The target was the hydrogenase assembly chaperone HypC/HupF from Corynebacterium, with this sequence: MCLGIPAKVLAIADGPLPMAMVDMAGQKRQCSAMYVPELVVGDWVFVQNGFIMNVLDEQEAKDSLAAIEEYNLIEHVAEVSPKRRT

Its site combined strands and loops, with a largely hydrophobic surface and a few polar groups. The starting design was a 91-residue minibinder: SPEEIEREEERNFKKIMKEFSEEERNFVIRELAKVYGGDRERAIREFERKSREFAFAAMRRLRAKGLAGKYSLLELKNVVFQSLKIFIENN

This is the structural model for those sequences.
């Protein structure tokens, strides 16, 4: 479940169903890139329901992650949990 | 014009949806019903709504990349079908 944690694009497989591998808080996840045709490796992105929704400013993404870690402790970052329902 | 582009996209969406087999439609509706608590009527409405969203997104992406017309209706249907599966798997 993607709860708005920023992710960094590691790889892109282009094509009619464009897929990207992202690093979401240390977990690699496959997401659709269909909404962002200009996506490049290294972009920071917002992911929702398995889809990359938009590109973020790199500094804004890092600031958001730092704030999340401050409020949730590293062990409580829920976005790294699998869809296994947590 | 924006209106002419949208009308063409609507025509192409309808052609894409004709590429779904009955087995594929039934599979997607059944899986969407699970997402929506067993509500089959909602699953049918969401099948059309989500399929339209994914088809338009796919066509617009290809146009933005200069690849309009490079993919068959069957290939675009498979994009829609796989996008529906991604949505289902993430809900």
């Amino acid at each position: 479940m993607c709860l708005g944690i920023p992710a960094k694009v590691l790889a892109i497989a282009d094509g009619p169903l464009p897929m990207a591998m992202v690093d979401m808080a240390g977990q690699k996840r496959q997401c659709s890139a269909m909404y962002v045709p200009e996506l490049v490796v290294g972009d920071w992105v917002f992911v929702q329901n398995g889809f990359i929704m938009n590109v973020l400013d790199e500094q804004e993404a890092k600031d958001s992650l730092a704030a999340i870690e401050e409020y949730n402790l590293i062990e409580h970052v829920a976005e790294v949990s699998p869809k296994r329902r947590t | 014009s924006p209106e002419e582009i949208e009308r063409e996209e609507e025509r192409n969406f309808k052609k894409i949806m004709k590429e779904f087999s009955e087995e594929e439609r039934n599979f997607v509706i059944r899986e969407l019903a699970k997402v929506y608590g067993g509500d089959r009527e909602r699953a049918i409405r969401e099948f059309e709504r989500k399929s339209r969203e994914f088809a338009f997104a796919a066509m617009r992406r290809l146009r933005a990349k200069g690849l309009a017309g490079k993919y068959s209706l069957l290939e675009l249907k498979n994009v829609v079908f796989q996008s529906l599966k991604i949505f289902i798997e993430n809900n």

No binder here was made or tested; all structures and binding outcomes were computed.

At the start, binder helix 3 set F54 against target F51, A57 against Y35, and R61 against P18, M34 and P37. Binder E53 hydrogen-bonded to target Y35, while R61 and K65 formed salt bridges with target D14. Binder loop residue Y71 touched target P16. Along helix 4, V79, Q82, S83, I86 and N90 covered target P16, L17, M19, N49, G50 and F51. Every edit was made to the best binder so far, called the template.

Applied to this binder, I86F was predicted to be detrimental to binding. I86, on helix 4, had rested against target M19, G50 and F51; with phenylalanine, the binder could not be placed reliably. The rigid ring may have been too large for that space.

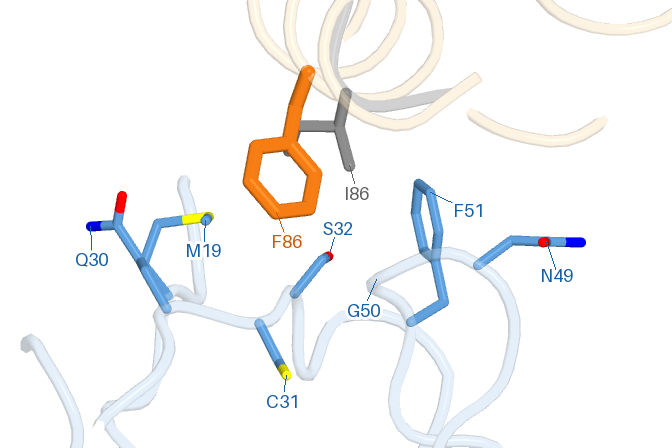
I86F near target M19, G50 and F51, with the old side chain gray, the new one orange and target residues blue. Dashes in these pictures mark polar contacts in a single prediction; the text goes by what most predictions agree on, which may be fewer bonds.

For this binder, F54M hindered predicted binding. The helix 3 phenylalanine had met target F51, and the methionine design had no dependable pose. A flexible thioether was perhaps a poor substitute for contact between aromatic rings.

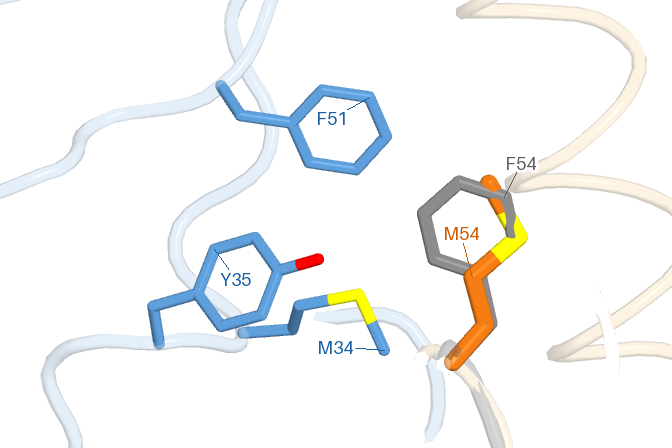
F54M laid onto the template's pose, beside target M34, Y35 and F51.

F54S+N90D rendered the binder less potent in the prediction. F54 had touched target F51, and N90, on helix 4, had touched target N49 and G50. The new pose was uncertain. Either losing the ring or adding a negative charge could have been responsible.

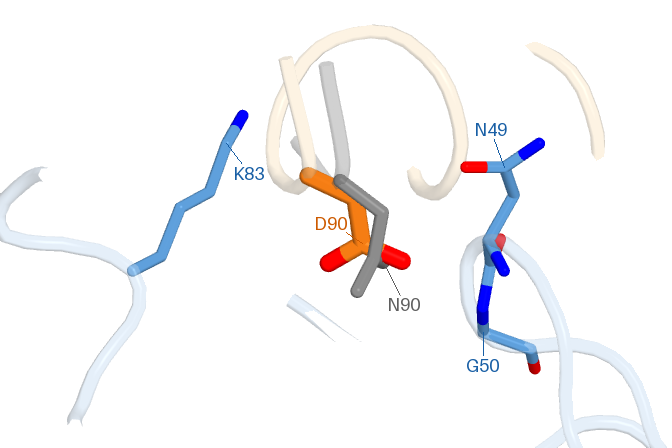
N90D laid onto the template's pose, near target N49, G50 and K83.

Set against the template, A64G+I88F was computed to underperform by a wide margin. Neither A64 on helix 3 nor I88 on helix 4 had consistently touched the target, so contacts did not explain why the pose became unreliable. Glycine may have loosened its helix, or phenylalanine may have crowded the fold.

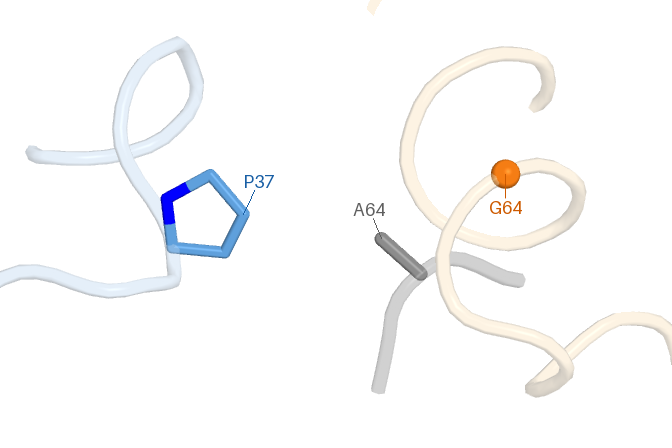
A64G beside target P37.

The predicted affinity of I88V+E89H showed a steep decline from the template. Both helix 4 positions had lacked lasting target contacts, yet the edited binder found no clear placement. The cause was possibly indirect. Like the preceding design, this one altered I88, but neither isolated it.

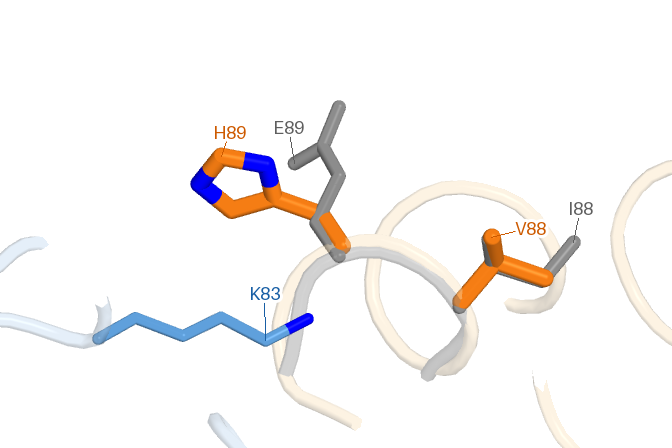
I88V+E89H laid onto the template's pose, with target K83.

The Q82Y edit seemed to hurt modelled binding badly. Q82, on helix 4, had leaned on target L17, and tyrosine left the pose in doubt. An aromatic ring can pair well with leucine, but there may have been too little room here.

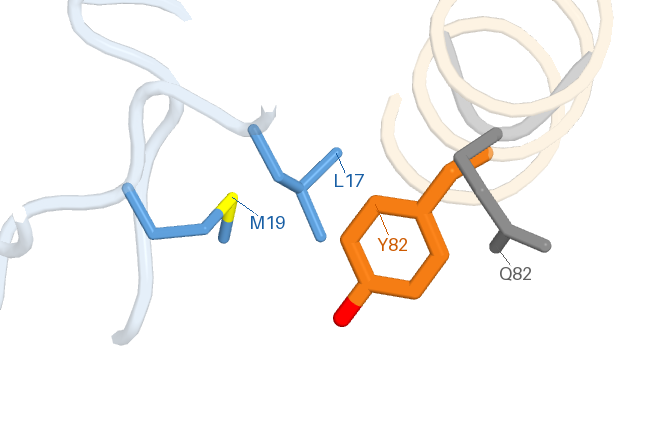
Q82Y beside target L17 and M19.

Applied to the still unchanged starting binder, S83A+I86L was predicted to be beneficial, and the design became the template. On helix 4, A83 kept serine's contact with target F51. L86 retained target G50 and F51 and exchanged M19 for S32, while binder Q82 lost target L17. Alanine favors helices and removes a hydroxyl from beside a hydrophobic ring, a plausible advantage, though this design could not separate the edits.

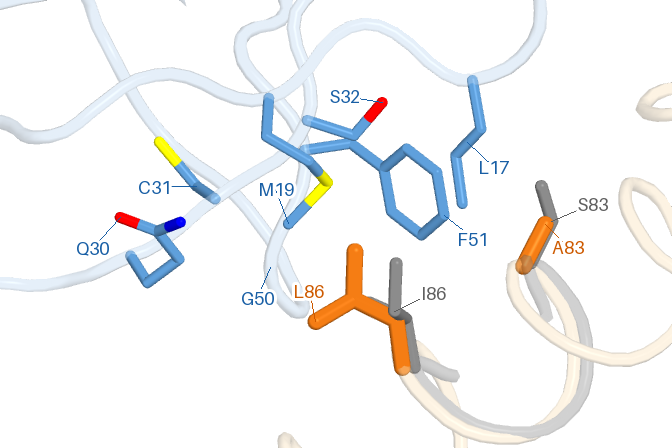
S83A+I86L among target L17, M19, S32, G50 and F51.

For this binder, K65Y greatly hindered predicted binding. The helix 3 lysine had formed a salt bridge with target D14, whereas tyrosine found no regular partner. Binder A57 also lost target M34 and Y35, and L86 lost F51. New contacts from binder E53, F54 and A58 to target Y35, L17 and P16, respectively, suggested that the interface had shifted without making up the loss.

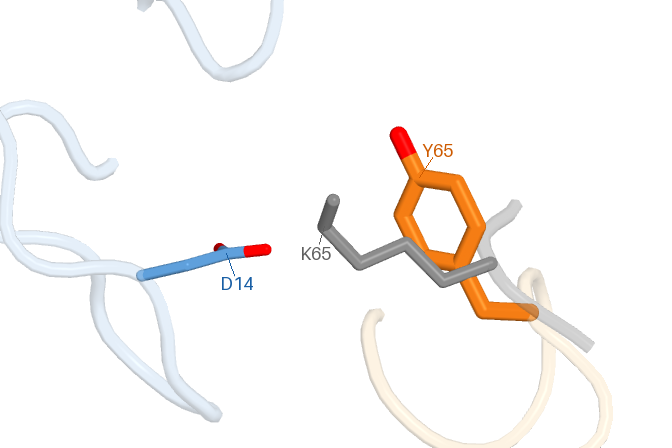
K65Y beside target D14.

N91Q rendered the binder more potent in the prediction and was carried forward. This C-terminal residue hydrogen-bonded to target N49 both before and after, while binder R61 lost a hydrogen bond to the backbone of target G15. Glutamine's extra methylene may have let the amide reach N49 more comfortably, but the contacts alone did not explain the gain.

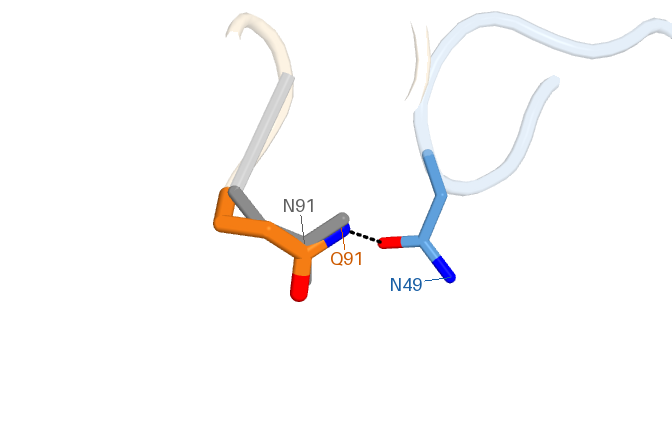
N91Q beside target N49.

R61Y was computed to outperform the template, and the design took its place. The helix 3 arginine had paired with target D14 and touched P18; tyrosine lay against target P18, M34 and P37. Binder A64 and K65 gained contact with P37, and K65 traded its own D14 salt bridge for a hydrogen bond to the P37 backbone. Prolines and methionine offer good surfaces for an aromatic ring, and that fit probably outweighed the lost charge pairs.

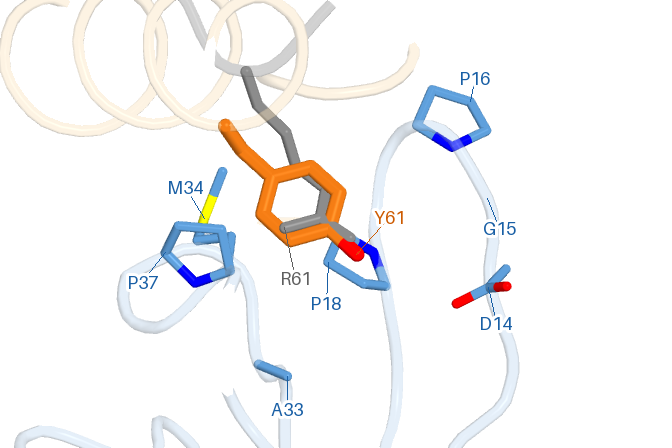
R61Y among target D14, P18, M34 and P37.

The predicted affinity of V35I+L86I showed no real departure from the template, which was retained. Binder position 35, on helix 2, had no persistent target contact in either form. Isoleucine at 86 kept target M19, G50 and F51, all touched by leucine in this template, and gave up S32 at little apparent cost.

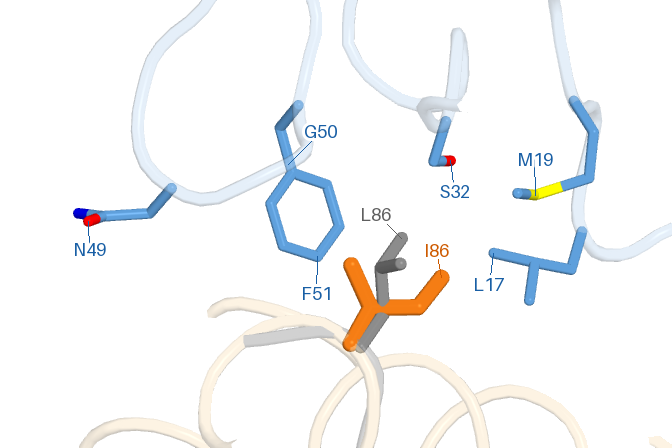
L86I near target M19, S32, G50 and F51.

The E9D+L86I edits seemed to do little to modelled binding and were not kept. The shortened acid on helix 1 did not engage the target, nor had the original. I86 again lost target S32, and binder E53 gained a hydrogen bond to target Y35, with no net benefit.

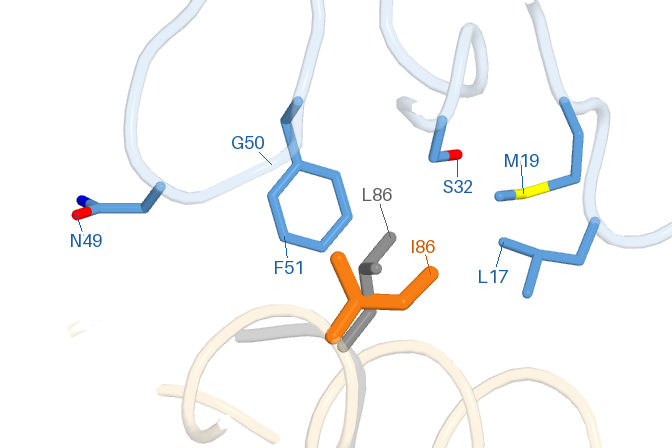
L86I with target L17, M19, S32 and F51.

Applied alone, L86I was predicted to be neutral for binding, so leucine stayed. Target M19, G50 and F51 accepted either aliphatic isomer, and the S32 contact appeared dispensable. This hinted that S83A had supplied the earlier joint gain, although the template had since changed.

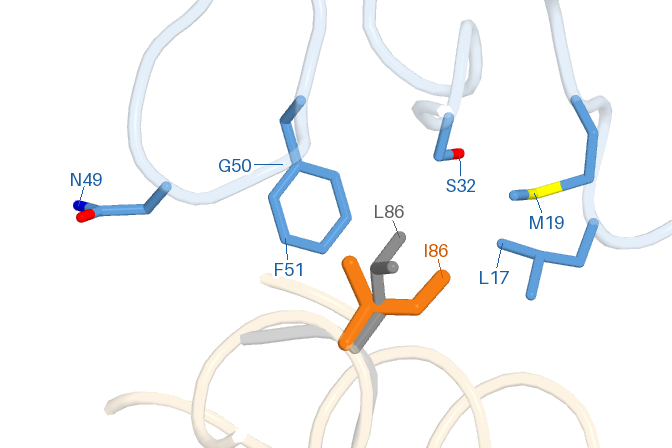
L86I beside target S32, N49, G50 and F51.

For this binder, P2S was binding-neutral in the prediction and was set aside. Neither proline nor serine at the start of helix 1 held on to the target, so any added flexibility probably went unfelt at the interface.

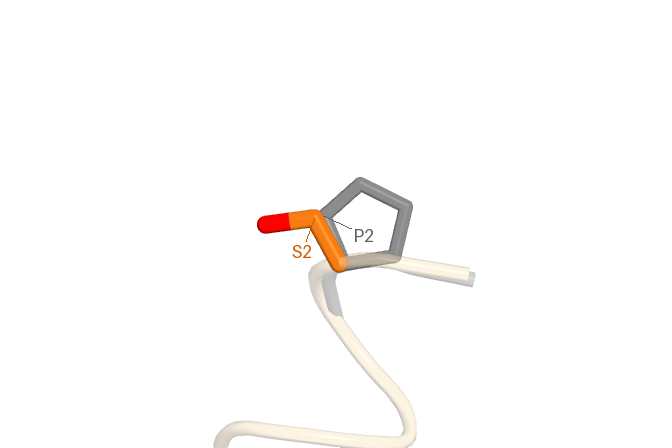
P2S, with no target residue near enough to draw.

A55F rendered the binder neither clearly more nor less potent, as modelled, and the template stood. Although it adjoined F54 on helix 3, position 55 made no sustained target contact with either side chain. Successive helical residues point in different directions, which likely let the ring miss the site.

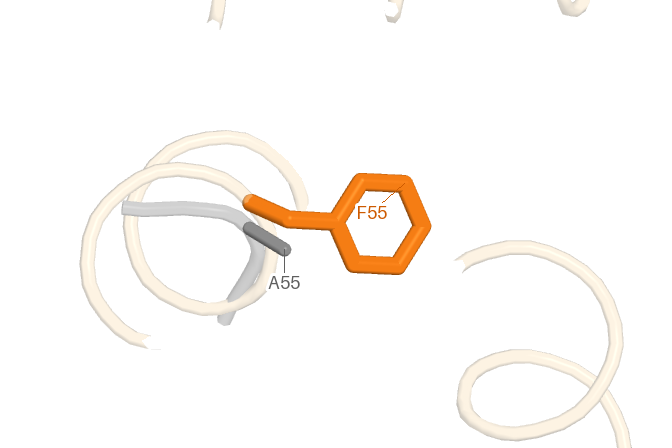
A55F, with no target residue within drawing range.

Against the template, A83L+N90F was computed to underperform severely. On helix 4, L83 reached target L17 and M34 as well as F51, and F90 kept asparagine's contacts with target N49 and G50. Binder E53 gained a hydrogen bond to target Y35, but target N49 lost both its contact with binder F87 and its hydrogen bond to Q91. Added bulk at either position may have displaced the end of the helix.

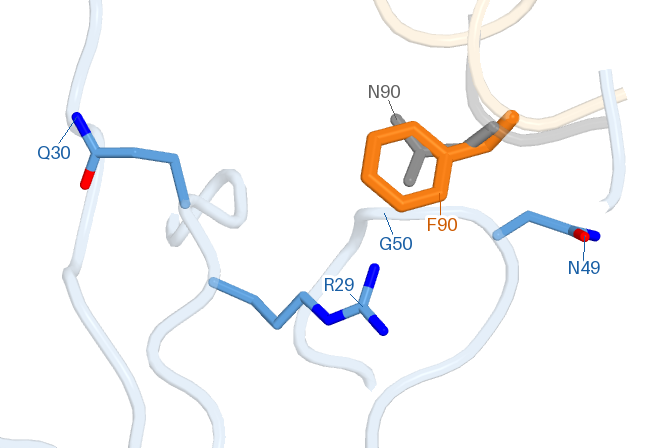
N90F near target R29, Q30, N49 and G50.

The expected affinity of V35I alone stayed about level with the template, and the edit was dropped. Neither valine nor isoleucine on helix 2 engaged the target, and the fold apparently tolerated the extra carbon.

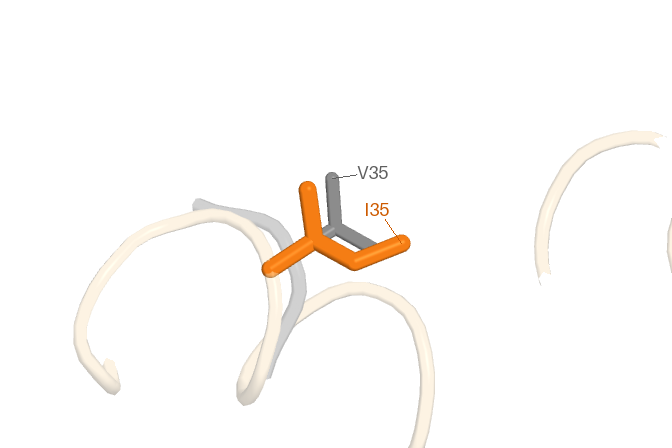
V35I, with no target residue close enough to show.

The E6Y+R52H edits seemed to do almost nothing to predicted binding, leaving the template in place. These positions, on helices 1 and 3, lacked stable target contacts before and after, which probably explained why such different chemistry mattered so little.

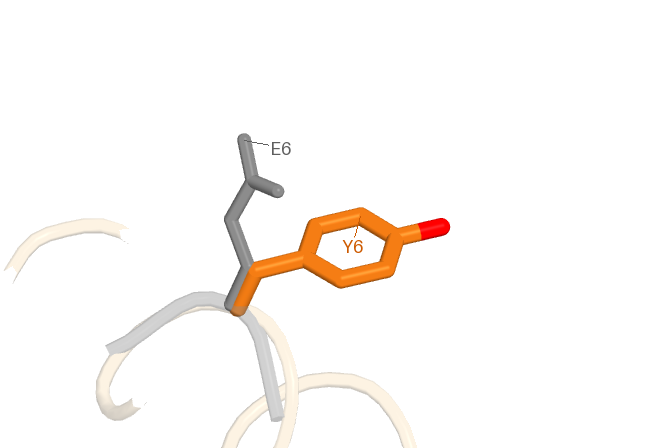
E6Y, with no target residue near enough to appear.

The best design overall carried R61Y+S83A+I86L+N91Q. Its predicted binding was far better than that of the starting binder, and its interface was modelled with confidence. Its sequence was: SPEEIEREEERNFKKIMKEFSEEERNFVIRELAKVYGGDRERAIREFERKSREFAFAAMRYLRAKGLAGKYSLLELKNVVFQALKLFIENQ

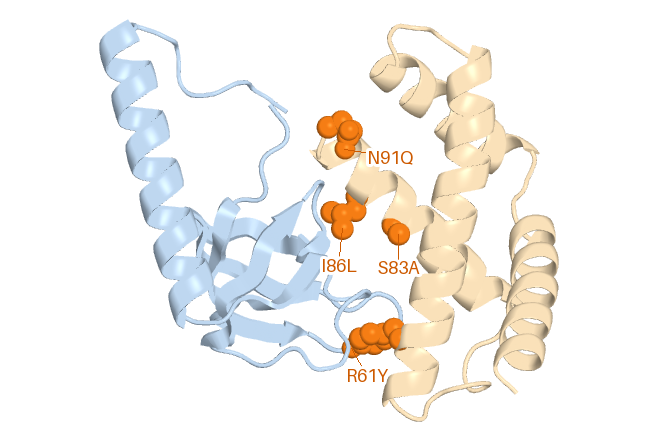
The whole final complex, with the target pale blue, the binder pale orange and side chains that differ from the start as orange spheres.

The predictions favored a mostly hydrophobic face built from binder helices 3 and 4. On helix 3, they preferred aromatic rings: F54 against target F51, and Y61 against target P18, M34 and P37. The small A57 lay on target M34 and Y35, while A64 and K65 met P37, the lysine bonding to its backbone. Binder Y71 and V79 covered target P16, with V79 also reaching L17, though neither was varied. On helix 4, the favored pattern was a small alanine at 83 against target F51, and leucine or isoleucine at 86 against M19, G50 and F51. Binder F87, N90 and Q91 gathered around target N49, with glutamine preferred to asparagine for the terminal hydrogen bond.

The predictions argued against the aromatic replacements tried at binder positions 65, 82 and 86, and against removing the ring at 54. Paired edits also counselled caution over enlarging 83 or 90, placing an acid at 90, or disturbing 64, 88 and 89, the last group showing that positions without a steady target contact could still matter.